# Reshaping a minibinder along a strand of acylphosphatase

Our target is acylphosphatase from Pseudomonas aeruginosa, a small enzyme that hydrolyses acyl phosphates. The site is a beta strand and the helix beside it, and we approach it with a minibinder of 66 residues.

Here is the target: MARICLHAYVGGRVQGVGFRQATREEADRLELDGWVRNLDDGRVEVVWEGEEDRAKALERWLGRGPRHAEVSAVEVEQMPLQGIAGFVVRR

And here is the starting design: MKMRKTIIINKKGYTFTLEEEKEDKKGKPTYKYTISVKKNGKTIEFIEAKSKKEAIKKFKELIKKA

Modelled complex:
Amino acid sequence: MARICLHAYVGGRVQGVGFRQATREEADRLELDGWVRNLDDGRVEVVWEGEEDRAKALERWLGRGPRHAEVSAVEVEQMPLQGIAGFVVRR
Amino acid sequence: MKMRKTIIINKKGYTFTLEEEKEDKKGKPTYKYTISVKKNGKTIEFIEAKSKKEAIKKFKELIKKA
């Protein structure tokens, strides 16, 4: 039962569509820790960590996003565990 | 140190995924490169590439054809 940390940039029509709140809700359901924020260039940035299969489930979800989002690209890389507790929307 | 990288591209109702895994769960070097194409939630093509260069080339070709 491996714990991993993933970092993603999500591009497309992803700001102003409830993406950050939806990501937090999905991460909570999957029992993942991390954070999500909007970037000045229009992308959404997400860091999440937890059990490998659940972390991969959020990765797949980010490829779809909430109903009103139009995700065109997701770039994901694994990084070292960050030791994050809980999942929050960051500024 | 799990050297995993994934790129997901959505275009014209297709989802293209390029996945790079340099080590397995035990830290053993694998250098695995896979490409998948999905439509309507179904995988319609799955390719294991022999190198990163080959994987990127094929990934771009598949996206361009869509």
């Amino acid at each position: 039962m491996a714990r991993i940390c993933l970092h993603a940039y999500v591009g497309g029509r992803v700001q102003g569509v409830g993406f950050r709140q939806a990501t937090r809700e999905e991460a909570d359901r999957l029992e993942l820790d991390g954070w999500v924020r909007n970037l000045d260039d229009g992308r959404v940035e997400v860091v999440w960590e937890g059990e490998e299969d659940r972390a991969k489930a959020l990765e797949r979800w980010l490829g779809r996003g909430p109903r009103h989002a139009e995700v065109s690209a997701v770039e994901v890389e694994q990084m070292p565990l960050q030791g994050i507790a809980g999942f929050v929307v960051r500024r | 140190m799990k050297m995993r990288k994934t790129i997901i591209i959505n275009k014209k109702g297709y989802t293209f995924t390029l996945e790079e895994e340099k080590e397995d769960k035990k830290g053993k070097p694998t250098y695995k490169y896979t490409i998948s194409v999905k439509k309507n939630g179904k995988t319609i093509e799955f390719i294991e590439a022999k190198s990163k260069k080959e994987a990127i080339k094929k990934f771009k070709e598949l996206i361009k054809k869509a």

Every structure and binding outcome you will meet is computed, and none is measured at the bench.

At the start, the binder's first strand pairs with the target's strand. Backbone hydrogen bonds join binder Arg4, Thr6, Ile8 and Asn10 to target Gln78, Val76, Val74 and Ser72, respectively. The target's helix presents Glu52, Lys56, Glu59 and Gly63 alongside. Each mutant is made from the running best and compared with it.

## The paired strand

We begin with I7G, and predicted affinity falls sharply. Binder Ile7 only grazes target Val74, yet with glycine there the binder has no reliable placement. So small a contact hardly explains the loss. Glycine favors strands much less than isoleucine does, so it may loosen the backbone that has to pair with the target.

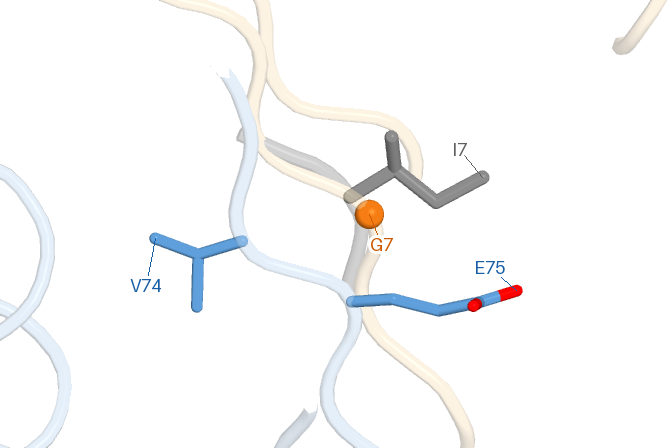
The I7G substitution, with the old side chain in gray, the new residue in orange, and target Val74 and Glu75 in blue. Dashes in these pictures mark polar contacts in a single prediction; only those that persist from model to model count as bonds in the text.

The next mutant combines R4I, K5V, T6Y and K25E, and it is a far poorer predicted binder. Its position on the target is uncertain. In the starting design, binder Thr6 hydrogen bonds to target Glu59, and binder Lys25 forms a salt bridge with target Glu52. Stripping positive charge may be costly against this acidic surface, though we cannot single out one substitution.

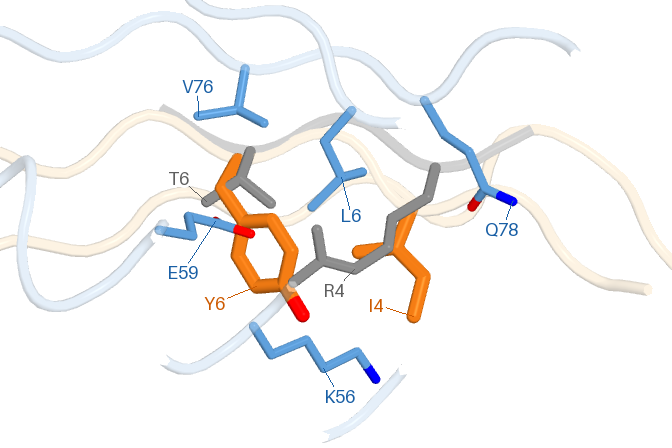
T6Y and R4I are shown with target Leu6, Lys56, Glu59, Val76 and Gln78.

## Between target Val74 and Glu59

Now take I8H alone, which is predicted to bind better. Like the isoleucine, binder His8 rests against target Val74 and pairs with its backbone, but the ring also hydrogen bonds to target Glu59. Nearby, binder Ile7 gains contact with target Glu75, and binder Asn10 with target Ser72. Giving the glutamate a polar partner while keeping the valine covered plausibly explains the gain. This mutant becomes the running best.

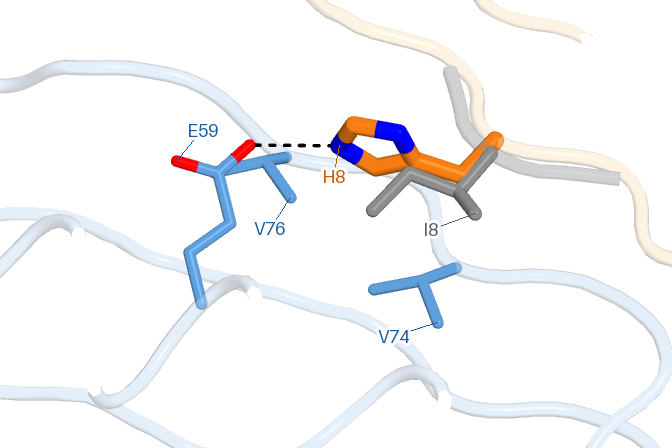
I8H is shown beside target Glu59, Val74 and Val76.

With T6S, H8I, D24E and S51T, the design underperforms in silico. Restoring isoleucine at binder position 8 removes the histidine's bond to target Glu59, and binder Ile7 loses its contact with target Glu75. The target's Glu59 does gain a hydrogen bond from binder Ser6 and a salt bridge from binder Arg4, apparently without making up the difference. Binder positions 24 and 51 have no lasting contact with the target.

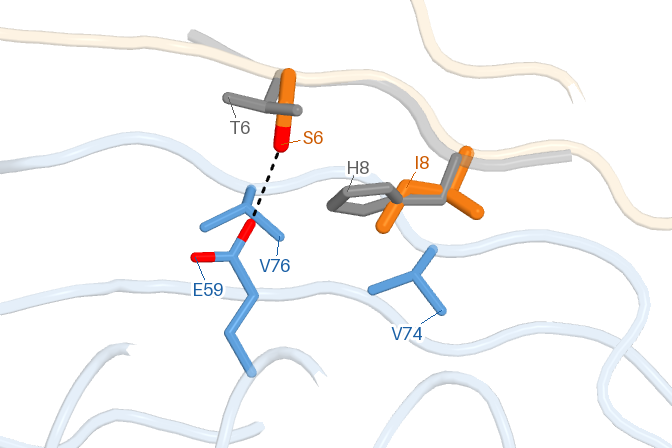
H8I and T6S appear with target Glu59, Val74 and Val76.

Next come K2S, R4K, T6W and H8M, which together are expected to hurt a great deal. Binder Trp6 actually adds contact, lying against target Leu6, Glu59 and Val76 and hydrogen bonding to the glutamate. Binder Met8 still covers target Val74 but lacks the histidine's side-chain bond. These contacts do not account for so large a drop.

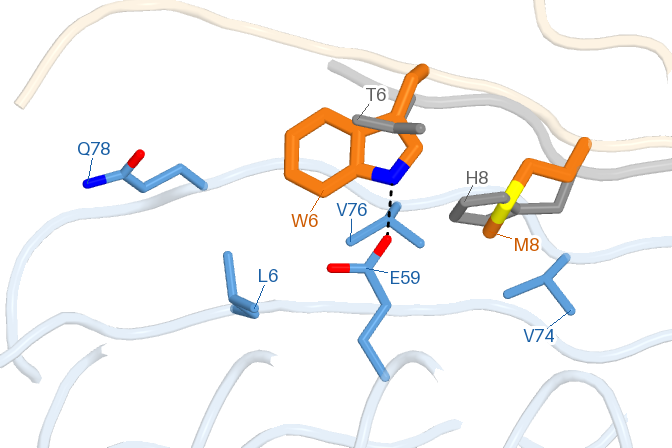
T6W and H8M are drawn among target Leu6, Glu59, Val74, Val76 and Gln78.

## Around target Gln78 and the helix

For M3Y, R4K, K5G and I7V, predicted affinity falls steeply. Binder position 4 loses its backbone bond to target Gln78, position 5 no longer leans on target Glu77, and position 3 gives up target Met79. The pairing seems to fray at this end, perhaps because glycine again makes the strand too flexible.

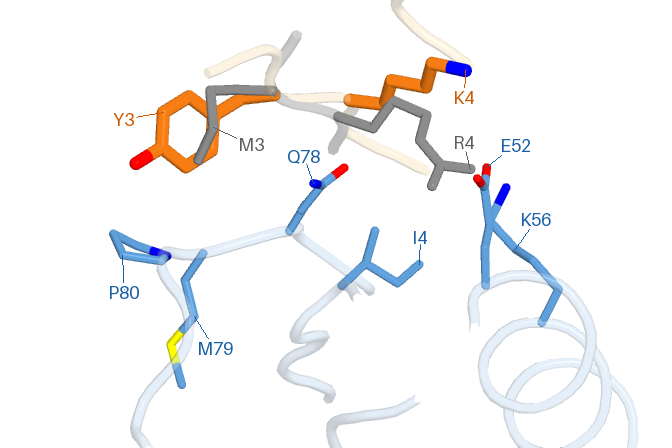
R4K and M3Y are shown near target Glu52, Lys56, Gln78 and Met79.

The mutant with R4Y, T6S, H8L and P29I outperforms the running best in silico. Binder Arg4 holds a positive charge close to target Lys56. Tyrosine removes that repulsion and settles among target Leu6, Lys56, Glu59, Val76 and Gln78, hydrogen bonding to Glu59 while keeping the backbone pairing. An aromatic ring tipped with a hydroxyl suits such a mix of greasy and charged groups.

Binder Ser6 also bonds to target Glu59, binder Leu8 fits against target Gly63 and Val74, and binder Lys2 gains a salt bridge to target Glu52. The extra packing by binder Ile7 and Asn10 disappears, and binder Ile29 makes no stable contact. Tyrosine looks important, but this mutant does not isolate it. We carry all four substitutions forward.

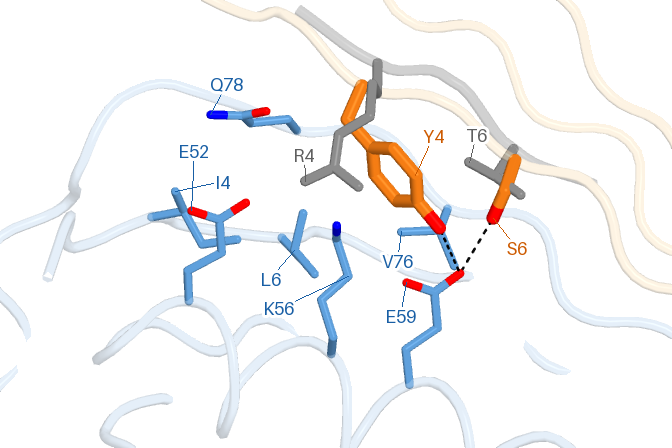
R4Y and T6S are shown with target residues including Leu6, Lys56, Glu59, Val76 and Gln78.

## From target Ala73 to the patch at Leu6

On its own, I9A gives a poorer predicted binder. Binder Ile9 sits against target Ala73, which alanine scarcely reaches, and the distant bridge from binder Lys2 to target Glu52 also goes. The larger, branched side chain probably supplies both contact and strand stability.

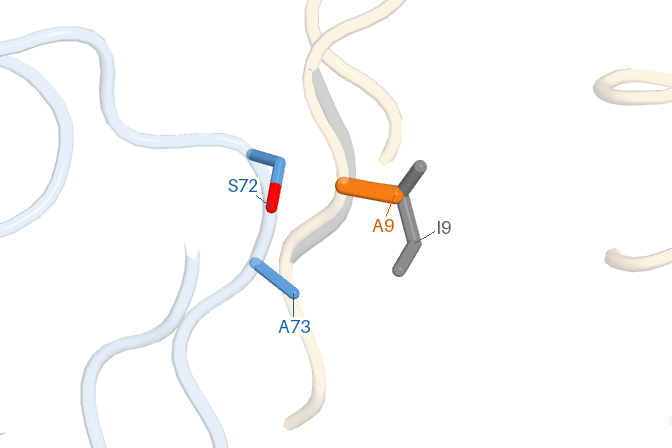
I9A is shown next to target Ser72 and Ala73.

Combine Y4P, L8M, T15S and A49L, and the design is predicted to bind much worse. Binder Pro4 loses the tyrosine's packing and hydrogen bonds, merely brushing target Glu77. Proline has no backbone amide hydrogen to offer target Gln78, making it the likeliest cause. Binder Met8 keeps the leucine's contacts, while binder positions 15 and 49 stay off the interface.

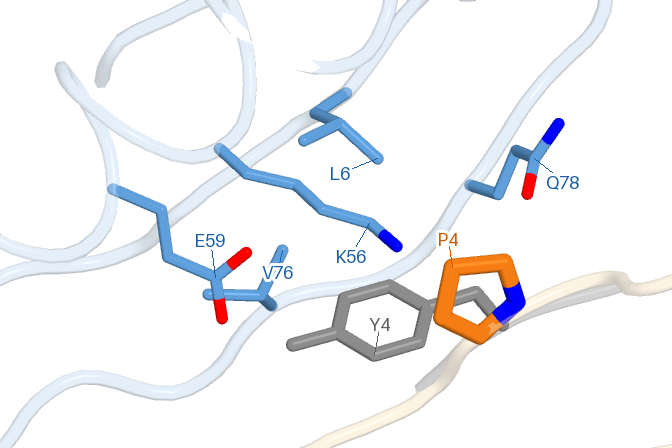
Y4P appears with target Leu6, Lys56, Glu59, Val76 and Gln78.

A mutant carrying M3T, Y4I, K5I and S6R underperforms badly in silico. Binder Ile4 keeps the backbone pairing with target Gln78 but none of the ring's packing. Binder Arg6 forms a salt bridge to target Glu59, yet binder Lys2 loses its own, and binder Leu8 parts from target Gly63. The new charge pair does not rescue this combination.

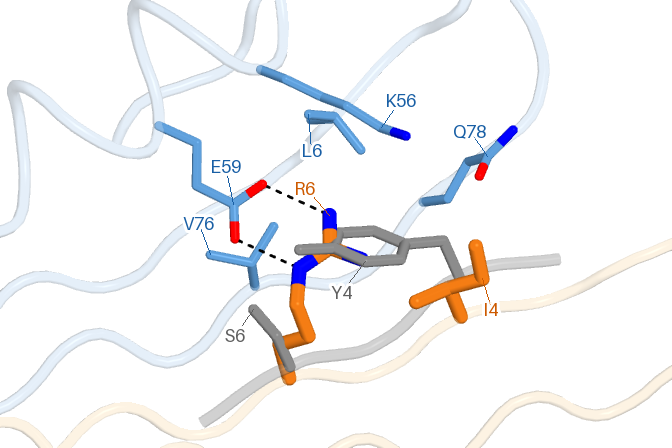
Y4I and S6R are drawn with target Leu6, Lys56, Glu59, Val76 and Gln78.

The single substitution Y4Q is expected to hurt. Binder Gln4 preserves the backbone bonds to target Gln78, but the packing around target Leu6 and the bond to target Glu59 vanish, as does the salt bridge from binder Lys2. New contacts from binder Met3 and Ile7 do not compensate. Here we have isolated evidence that the tyrosine side chain matters.

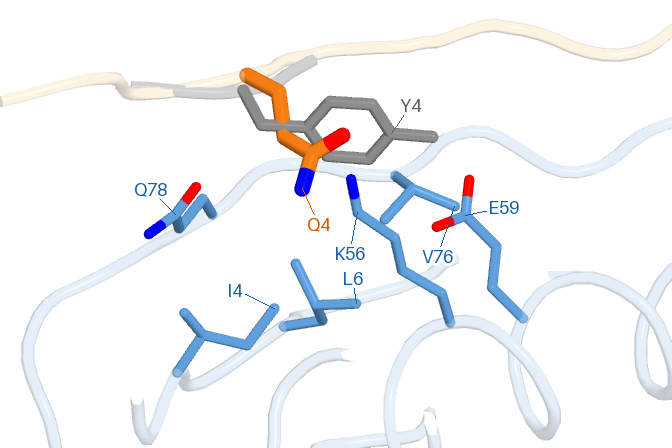
Y4Q is shown among target Ile4, Leu6, Lys56, Glu59, Val76 and Gln78.

## Along the strand to target Ser72

When we apply Y4L, S6P, I7V and N10V, predicted affinity falls a long way. No dependable arrangement of the complex emerges, so we reason from the old contacts. Proline at binder position 6 would interrupt pairing with target Val76, and valine cannot reproduce the bonds from binder Asn10 to the backbone of target Gly63 and Val71.

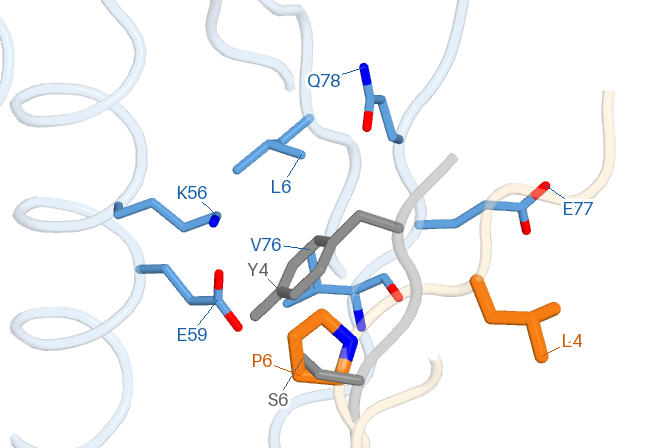
Y4L and S6P are overlaid on the earlier design's pose, with target Leu6, Lys56, Glu59 and Val76 through Gln78.

The set Y4W, S6R, L8W and N10H makes a much poorer predicted binder. Again the docking is unresolved. Every substitution enlarges a binder side chain facing the target's helix, so crowding is a reasonable guess.

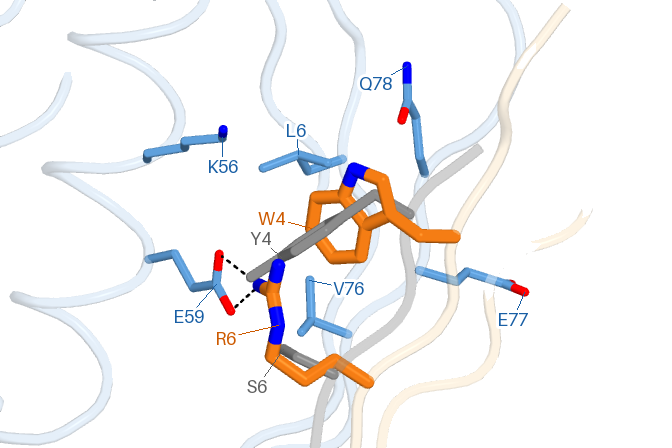
Y4W and S6R appear beside target Leu6, Lys56, Glu59 and Val76 through Gln78.

With K2N, M3Y, I9Q and N10I, the mutant is predicted to bind worse. Binder Ile10 still pairs with target Ser72 but has no side-chain amide for target Gly63 and Val71. Binder Gln9 hardly meets target Ala73, and binder Asn2 forfeits the bridge to target Glu52. A new hydrogen bond from binder Tyr3 to target Glu77 seems too little to offset these losses.

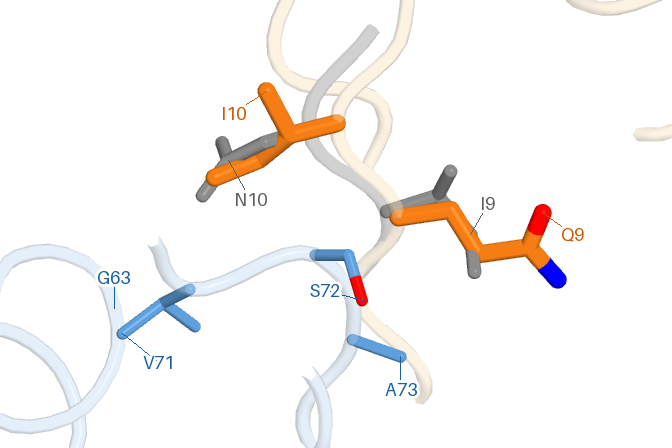
N10I and I9Q are shown with target Gly63, Val71, Ser72 and Ala73.

Together, K5R, S6D, I7V and N10W are expected to hurt severely. The binder cannot be placed with confidence. Aspartate at binder position 6 would bring negative charge up to target Glu59, and tryptophan would replace the compact hydrogen bonding of binder Asn10 with bulk. Either could contribute.

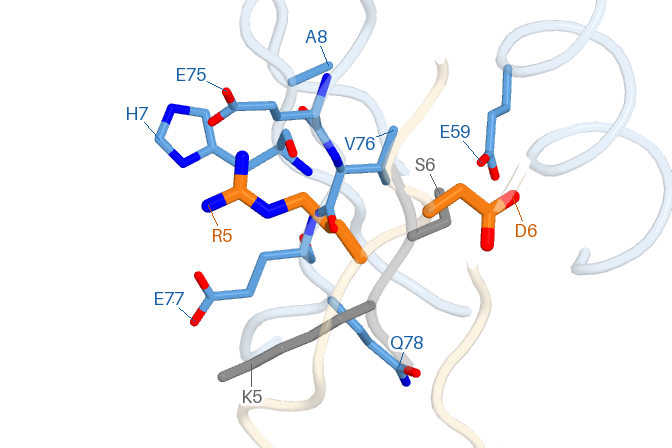
S6D and K5R are overlaid on the earlier design's pose, near target Glu59, Glu75, Val76 and Glu77.

## The strand's opening residues

Our next mutant has Y4S, K5V, S6G and L8F, and it underperforms by a wide margin in silico. It yields no trustworthy geometry. Losing the binder's Tyr4 ring and Ser6 hydroxyl probably leaves target Glu59 without its partners, and glycine may slacken the strand.

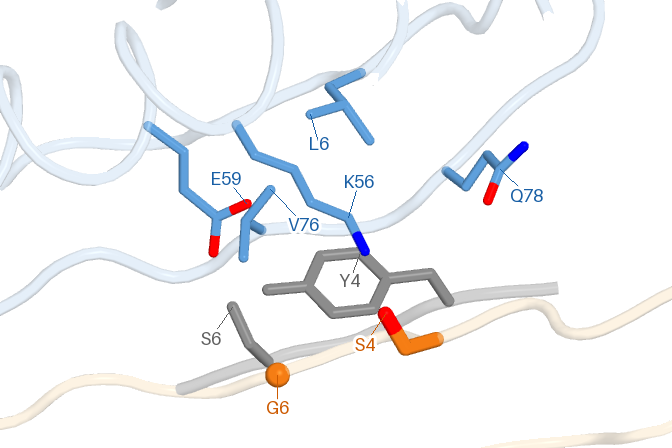
Y4S and S6G are drawn beside target Leu6, Lys56, Glu59, Val76 and Gln78.

With M3R alone, predicted affinity is essentially unchanged. Methionine and arginine both only skim target Gln78, and we keep the running best. The bridge from binder Lys2 to target Glu52 disappears here at no clear cost, which suggests it contributes little.

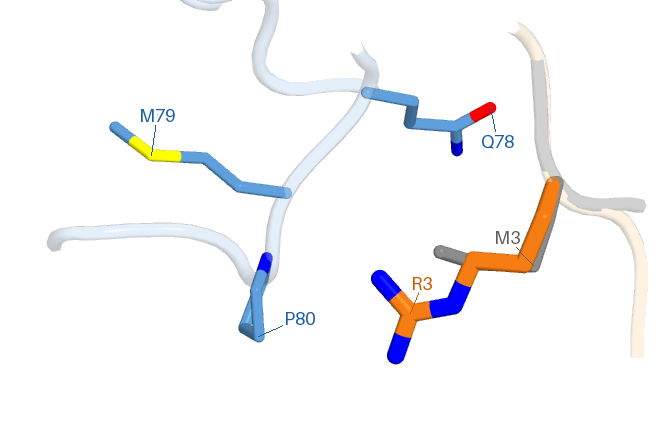
M3R is shown with target Gln78, Met79 and Pro80.

## The whole interface

The overall best carries R4Y, T6S, I8L and P29I relative to the start, with position 8 having passed through histidine. It is predicted to bind far better than the starting design, and its interface is modelled with confidence.

Here is its sequence: MKMYKSILINKKGYTFTLEEEKEDKKGKITYKYTISVKKNGKTIEFIEAKSKKEAIKKFKELIKKA

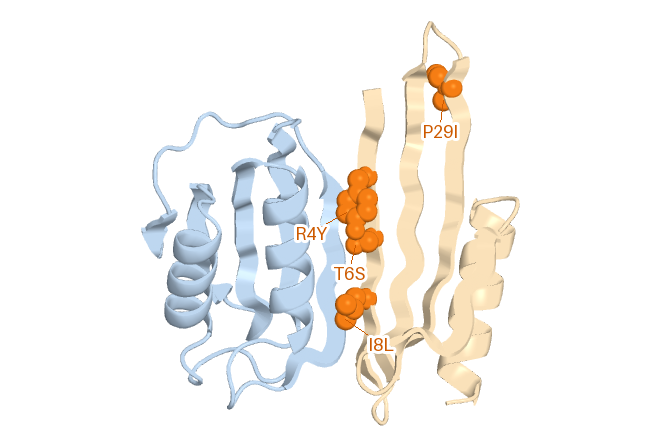
The final complex has the target in pale blue, the binder in pale orange, and side chains that differ from the start as orange spheres.

So what does this target want? The predictions favor an unbroken binder strand, paired through positions 4, 6, 8 and 10. The clearest side-chain preferences are tyrosine at binder position 4, covering the patch around target Leu6 and bonding to target Glu59, and isoleucine at binder position 9 against target Ala73. With less direct evidence, they favor a small hydroxyl at binder position 6 for target Glu59, leucine at binder position 8 against target Gly63 and Val74, and asparagine at binder position 10 for the target's backbone. Histidine also serves at position 8 in the starting background.

The predictions disfavor glycine or proline in the paired strand, several bulky replacements at once, and combinations that add negative charge near the target's glutamates.